The starting design was a 124-residue nanobody set against methylated-DNA--protein-cysteine methyltransferase, a DNA repair protein from a Magnetococcales bacterium. All structures and effects on binding described here came from computational prediction, not from experiment.

Target sequence: MPLLKTKSGEISYQVKAGALTRLTWGNEYAKNCEDVNVSLELKNYFAGTLKKFNSKVEPEGTIFQKKVWQALLDIPYGTLVTYKDIAKKVNSHPRAVGGAVGKNPIPIIIPCHRVVGSNGALTGFSGGNGLPTKEILIQHEQQNINKEK

Starting nanobody: QVQLVESGGGLVQAGDSLTLSCAASGRTFSTYVMGWFRQHPGKEREFVASIWPITGSTYYADSVKGRFTISRDDVKNMVYLQMNSLKPEDTAVYYCAAIRFRNLPGNLENADYWGQGTQVTVSS

Modelled complex:
């Protein structure tokens, strides 16, 4: 089953034509076909040994949303950037970027948790239990940034 | 005017316990990672403990794990460090610090605010 228990909560994911399209906290996609490579990468991410996902993503969205999500994929593991930084990268404004970040259909793998407000606030996270889940992901990466394998 | 003020330091015997307090004023720190750092004579400041604002998760240096406990009271805008089973090597000036998320995973010495420090001296 494409369903994993993690420190951030139970997650499920959807793969179509070899690419991730959705990831959510809960069992919504538990009856779908499992992709064993995606499951292994998620398991290794939460073990602290995987720093970069090789799983393909094909999120549905507008051209602008996809541009923002692609910019998120470039944020290194254990690194935090601001909405202003992303807005600069995609030639936009922080408010528009915040909207696109908040609509990320594949959290964790598209690392929207690595984006914070300029004042340091965690502002906005719709996955799991909201801001507590965002903090768990940030802390997980901080604790494991120097762990190998 | 933003301030962090430590208190509760002093001279104690090895094996004793001591509680440090950090009073914050001038702003609310309920969205900050709060921490304790210490500086041994002639050495650089080193990390002791941190407490995260949303989950309350705690993190400790290996040298104090199991002996020290960090806590926070966001209503009173206070941070505490309970130090048990104190050893002479715990002798240091202890500093309270407040760290915004945007400064992670930075050098922990880059905290946004620091207190003035309180001396803890542990005799043999």
């Amino acid at each position: 089953m494409p369903l994993l228990k993690t420190k951030s909560g139970e997650i499920s994911y959807q793969v179509k034509a070899g690419a991730l399209t959705r990831l959510t906290w809960g069992n919504e996609y538990a009856k779908n076909c499992e992709d064993v490579n995606v499951s292994l990468e998620l398991k290794n991410y939460f073990a602290g040994t995987l720093k970069k996902f090789n799983s393909k993503v094909e999120p549905e969205g507008t051209i602008f949303q996809k541009k923002v999500w692609q910019a998120l994929l470039d944020i290194p593991y254990g690194t935090l950037v601001t909405y202003k930084d992303i807005a600069k990268k995609v030639n936009s404004h922080p408010r528009a970027v915040g909207g696109a970040v908040g609509k990320n259909p594949i959290p964790i793998i598209i690392p929207c948790h690595r984006v914070v407000g300029s004042n340091g606030a965690l502002t906005g996270f719709s996955g799991g239990n909201g801001l507590p889940t965002k903090e768990i992901l940030i802390q997980h990466e901080q604790q494991n940034i120097n762990k190998e394998k | 005017q933003v301030q962090l003020v430590e208190s509760g330091g002093g001279l104690v015997q090895a094996g004793d316990s001591l509680t440090l307090s950090c009073a914050a004023s001038g702003r609310t720190f309920s969205t900050y990672v709060m921490g304790w750092f210490r500086q041994h004579p002639g050495k650089e400041r080193e990390f002791v403990a941190s407490i995260w604002p949303i989950t309350g998760s705690t993190y400790y240096a290996d040298s104090v794990k199991g002996r020290f406990t960090i806590s926070r009271d966001d209503v009173k805008n206070m941070v505490y460090l309970q130090m048990n089973s104190l050893k002479p090597e715990d002798t240091a000036v202890y500093y309270c610090a407040a760290i915004r998320f945007r400064n992670l995973p930075g050098n922990l010495e880059n905290a946004d605010y620091w207190g003035q420090g309180t001396q803890v001296t542990v005799s043999s």

Residues are numbered sequentially along each chain, not by an antibody scheme. The nanobody's CDR2 lay along a target helix. Its Trp52 rested against the target's Glu135, Ile138, Gln139 and Gln142, and its Ile54 against Leu122, Leu131, Pro132 and Glu135. The binder's Ile54 and Thr55 hydrogen-bonded to Glu135, and its Ser57 to Gln139. From CDR3, Phe101 met the target's Leu122 and Glu135, Arg102 bonded to the backbone of target Ser118, and Pro105 lay against target Gly78. Each variant was built on the best design so far, the incumbent, and compared with it.

## Variant 1: positions 54 and 57

Ile54Arg + Ser57Tyr was predicted to bind far more weakly than the start, and was dropped. It could not be placed reliably, so its contacts were unknown. Arginine would bring charge to the largely nonpolar patch around target Leu122 and Leu131, while tyrosine would put a large ring where a small serine had bonded to target Gln139.

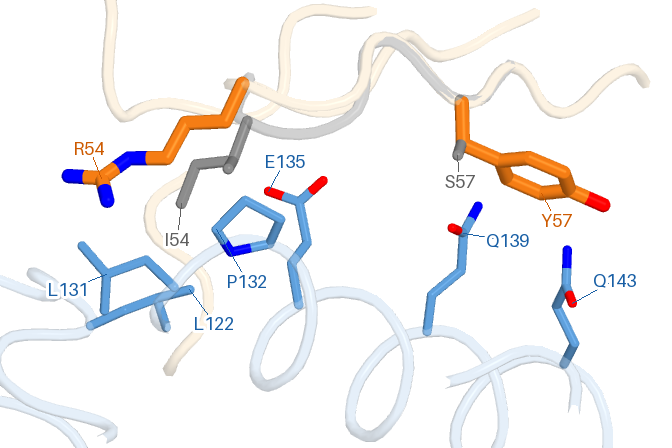
Ile54Arg + Ser57Tyr is laid onto the earlier pose near target Leu122, Leu131, Glu135 and Gln139, with old side chains gray, new ones orange and target residues blue. In every panel, a dashed line is a polar contact in that particular model; the description keeps to bonds found in a majority of the models.

## Variant 2: positions 54 and 101

With Ile54Phe + Phe101Leu, predicted affinity was much lower, and the start stayed the incumbent. Both original side chains had touched target Leu122 and Glu135. The replacements were still hydrophobic, yet no dependable pose emerged, suggesting that shape mattered at one or both positions.

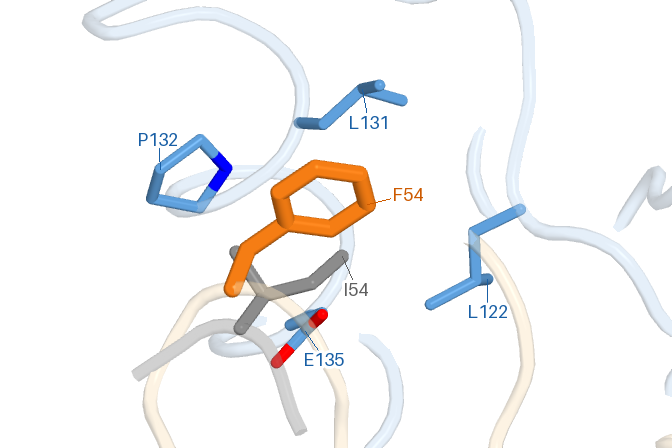
Ile54Phe is shown with target Leu122, Leu131, Pro132 and Glu135.

## Variant 3: positions 55 and 100

Thr55Val + Arg100Gly scored far below the start and was set aside, its placement uncertain. Valine resembles threonine in shape but lacks the hydroxyl, so it could not keep the side-chain hydrogen bond to target Glu135. That seemed the likelier cost, since the binder's Arg100 had only grazed target Asn119.

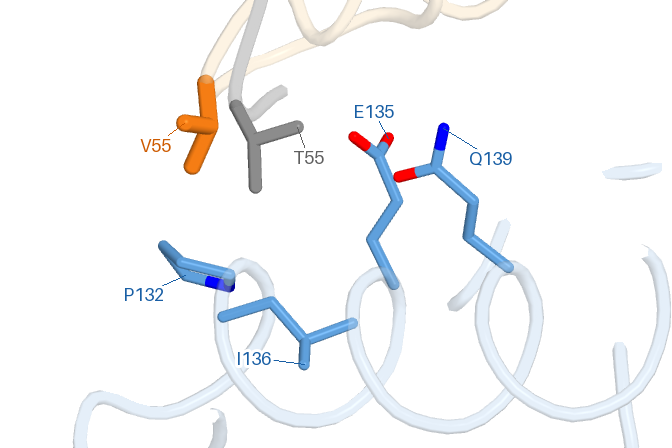
Thr55Val is overlaid on the earlier pose beside target Pro132, Glu135, Ile136 and Gln139.

## Variant 4: positions 53, 100 and 101

Predicted binding was far weaker for Pro53Arg + Arg100Tyr + Phe101Asn, which was discarded without a trustworthy pose. Asparagine would withdraw the ring that lay against target Leu122. The binder's Pro53 and Arg100 had touched the target only lightly, though losing the proline might have loosened CDR2.

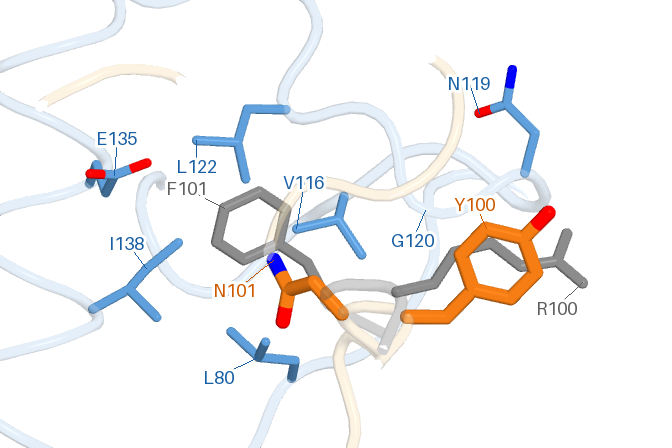
Phe101Asn and Arg100Tyr are laid onto the earlier pose near target Asn119, Leu122, Glu135 and Ile138.

## Variant 5: positions 54 and 100

Ile54Ser + Arg100His lowered predicted affinity sharply, leaving the start in place. The variant found no convincing position on the target. A small polar serine would leave much of the surface of target Leu122, Leu131 and Pro132 uncovered, although the histidine's share of the loss could not be separated.

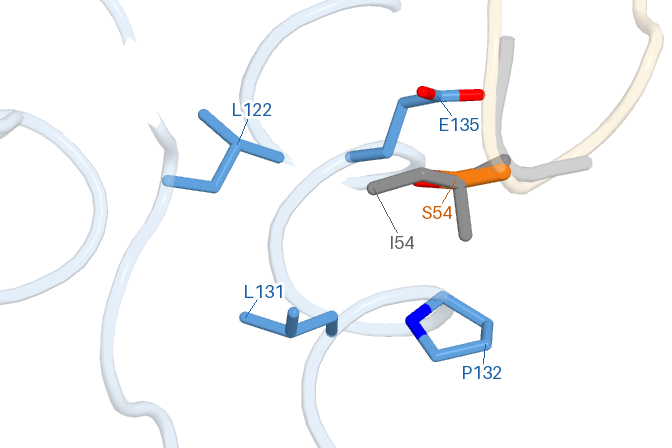
Ile54Ser is superimposed on the earlier pose with target Leu122, Leu131, Pro132 and Glu135.

## Variant 6: positions 100 and 102

Arg100Gly + Arg102Leu was predicted to bind more tightly and became the incumbent. The binder's Leu102 gave up arginine's hydrogen bond to target Ser118 and settled against Thr82, Val116 and Gly120 instead. Its Gly100 made no lasting contact, but neighbouring Phe101 now also reached target Leu80 and Ile138.

Nonpolar packing seemed to suit these target loops, and glycine may have let CDR3 adjust, though neither replacement was tested alone. Gly100's presence here also strengthened the suspicion against Val55 in variant 3.

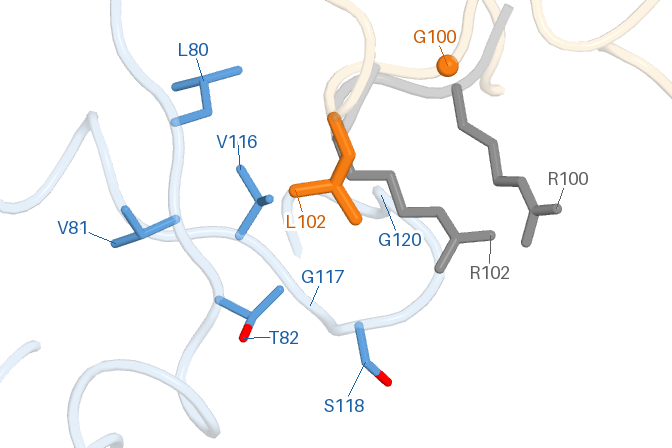
Arg102Leu and Arg100Gly are shown with target Leu80, Thr82, Val116, Ser118 and Gly120.

## Variant 7: positions 54, 101 and 105

Ile54Glu + Phe101Trp + Pro105Gly scored far below the new incumbent and was not kept. With no reliable pose, the causes were conjectural. Glutamate would sit close to the like charge of target Glu135, and tryptophan might overfill the space among target Leu80, Leu122 and Ile138. The binder's Pro105 had by then been only a marginal contact.

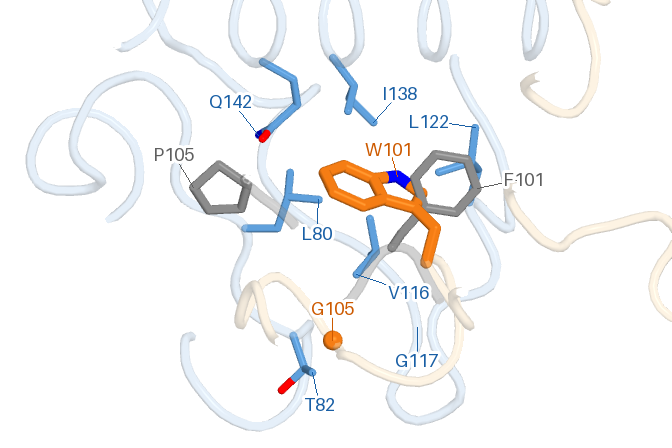
Phe101Trp and Pro105Gly are laid onto the earlier pose near target Leu80, Leu122, Ile138 and Gln142.

## Variant 8: positions 59, 102 and 104

Predicted affinity decreased steeply with Tyr59Met + Leu102Phe + Leu104Phe, so the incumbent stood. The binder's Tyr59 had hydrogen-bonded to target Gln139 and leaned on Gln143, and methionine had no hydroxyl to offer. The phenylalanines may have been too bulky where leucines had met target Thr82, Val116 and Gln142, but the pose was too uncertain to tell.

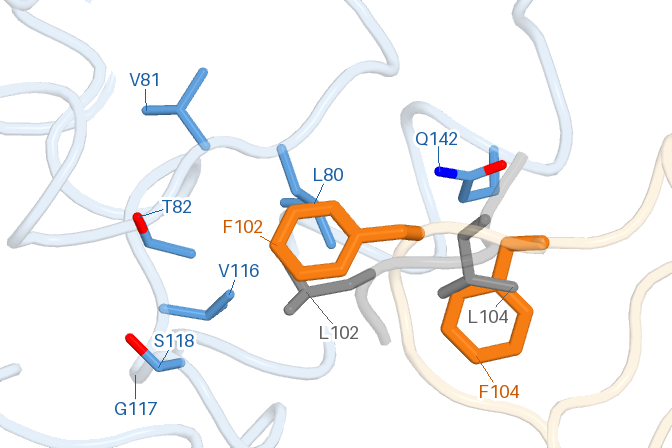
Leu102Phe and Leu104Phe appear with target Thr82, Val116 and Gln142.

## Variant 9: positions 101 and 105

For Phe101Tyr + Pro105Asp, predicted binding was stronger, and both replacements were carried forward. The binder's Tyr101 kept the ring's contacts with target Leu80, Gly120, Leu122 and Ile138, and now hydrogen-bonded to Glu135. Its Asp105 merely brushed target Gln142, much as the proline had. The tyrosine was the more plausible source of the gain, offering a hydroxyl to the carboxylate without sacrificing packing, but it was not isolated.

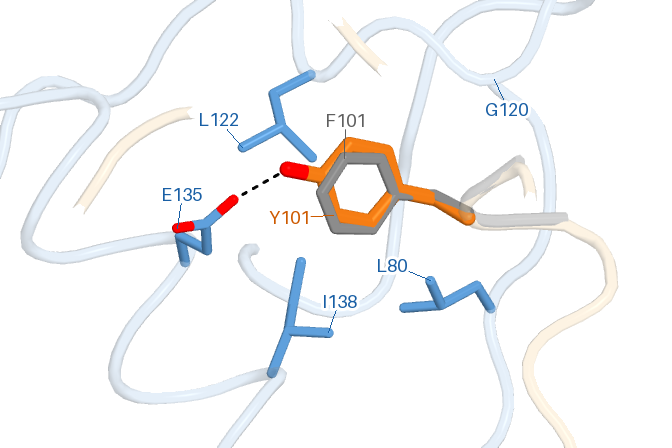
Phe101Tyr is shown among target Leu80, Gly120, Leu122, Glu135 and Ile138.

## Variant 10: positions 31 and 106

Thr31Arg + Gly106Leu was predicted to bind much more weakly and was rejected. In CDR1, Arg31 made faint contact with target Asn119 and Ala121, where threonine had made no steady one. The backbone hydrogen bond from the binder's Gly106 to target Gln142 disappeared, and its Tyr101 lost contact with target Ile138. A side chain at 106 may have pushed CDR3 out of position.

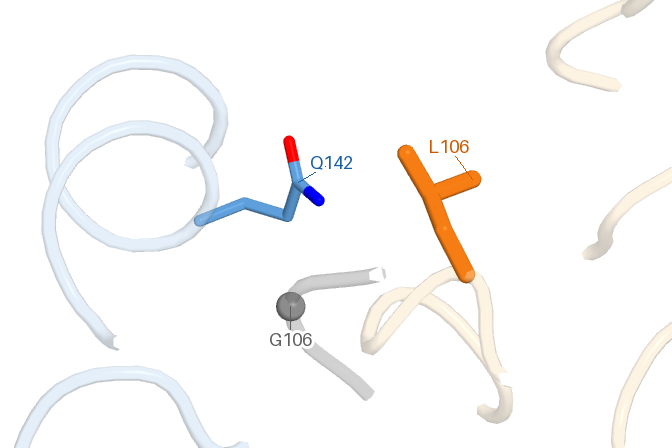
Gly106Leu is shown beside target Gln142, with the old binder laid onto the new pose.

## Variant 11: positions 31, 56 and 99

Predicted affinity increased with Thr31Arg + Gly56Arg + Ile99Val, which took over as incumbent. This time the binder's Arg31 lay against target Ala121. Its Arg56 only skimmed target Glu135, like the glycine before it, Val99 made no steady contact, and Leu102 lost touch with target Gly120.

The added CDR1 contact may have helped, as might a positive charge near Glu135, though no salt bridge was seen. Since Arg31 was tolerated here, Leu106 became the main suspect in variant 10.

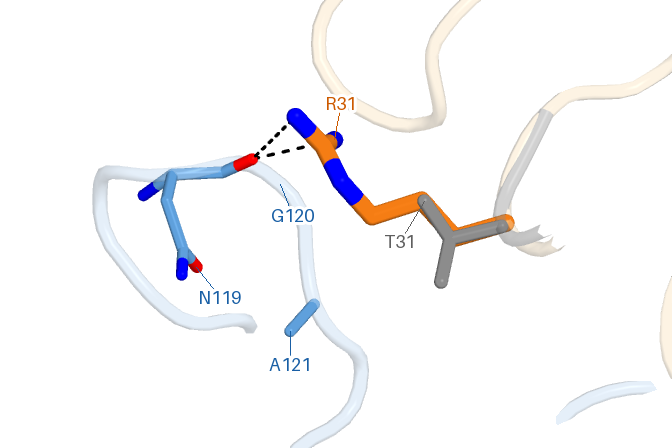
Thr31Arg is shown with target Asn119, Gly120 and Ala121.

## Variant 12: positions 54 and 104

Ile54Leu + Leu104Met scored far below that incumbent and went no further. Both replacements were conservative, yet the variant could not be positioned with confidence. Leucine branches differently from isoleucine and may have fitted target Leu122 and Leu131 poorly, or flexible methionine may have sat less well against target Gln142. The contacts did not explain so large a drop.

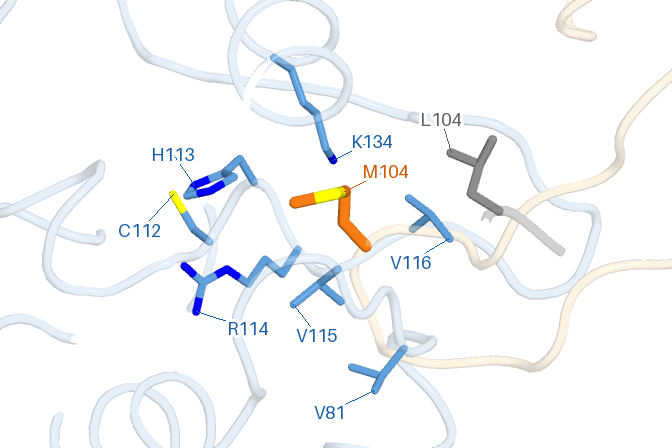
Leu104Met is laid onto the earlier pose, with target Val81, Cys112 to Val116 and Lys134 drawn.

## Variant 13: positions 31 and 100

Arg31Thr + Gly100Asp gave much weaker predicted binding and no credible pose, so nothing was retained. The reversion removed the arginine that had met target Ala121, but earlier incumbents had managed with threonine. That pointed tentatively to the binder's Asp100, which would add charge and restrict the backbone just before Tyr101.

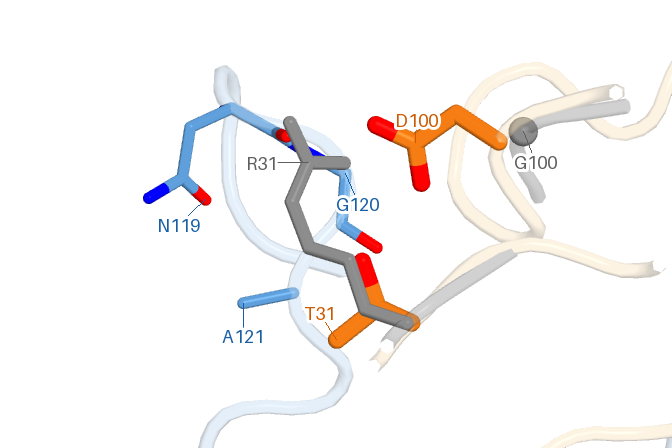
Arg31Thr + Gly100Asp is overlaid on the earlier pose near target Asn119, Gly120 and Ala121.

## Variant 14: positions 52, 54 and 57

Predicted affinity was far lower for Trp52Val + Ile54Val + Ser57Asn, and the incumbent was unchanged. The valines would shrink the side chains that had covered the target helix from Leu131 to Gln142, and asparagine would alter the bond to target Gln139. Lost packing was a reasonable inference, although the variant's placement was unreliable.

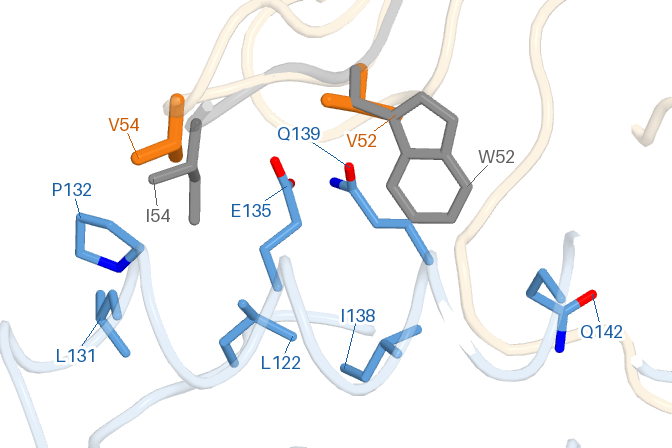
Ile54Val and Trp52Val are laid onto the earlier pose near target Leu122, Leu131, Glu135, Ile138 and Gln142.

## Variant 15: positions 31, 105 and 106

Arg31Pro + Asp105Ile + Gly106Phe was predicted to bind far more weakly and was discarded. None of the new residues held a steady contact. The binder lost its packing against target Ala121 and, as with leucine at 106, its backbone hydrogen bond to target Gln142.

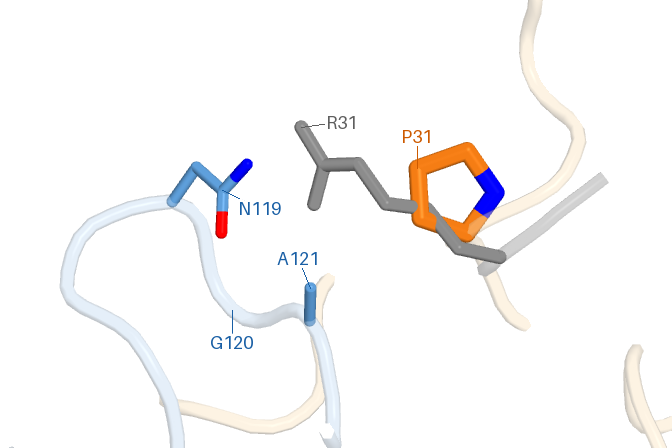
Arg31Pro is shown with target Asn119, Gly120 and Ala121.

## The final design

Variant 11 was the best overall, with a confidently modelled interface and predicted binding far stronger than the start's. It carried Thr31Arg + Gly56Arg + Ile99Val + Arg100Gly + Phe101Tyr + Arg102Leu + Pro105Asp.

Final nanobody: QVQLVESGGGLVQAGDSLTLSCAASGRTFSRYVMGWFRQHPGKEREFVASIWPITRSTYYADSVKGRFTISRDDVKNMVYLQMNSLKPEDTAVYYCAAVGYLNLDGNLENADYWGQGTQVTVSS

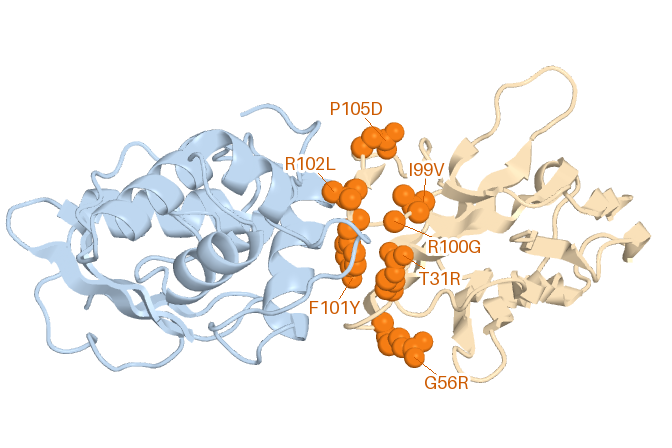
The whole final complex is shown with the target pale blue, the binder pale orange and side chains that differ from the start as orange spheres.

The predictions favored a binder that gripped the target helix around Glu135 with an intact CDR2. That meant a broad aromatic at Trp52, a branched hydrophobe at Ile54, and hydroxyls at Thr55, Ser57 and Tyr59 for the target's Glu135 and Gln139. In CDR3 they favored Tyr101, covering target Leu80, Leu122 and Ile138 while bonding to Glu135, a medium-sized aliphatic at 102 against target Thr82 and Val116, and Leu104 against target Gln142. Glycine was preferred at 100, and at 106 for its backbone bond to Gln142, while the binder's Arg31 added a contact with target Ala121.

The changes to avoid, on these predictions, were replacing the binder's Ile54, removing its CDR2 hydroxyls, and adding bulk at 102, 104 or 106. Every variant altered several positions, so those preferences remained inferences from combinations.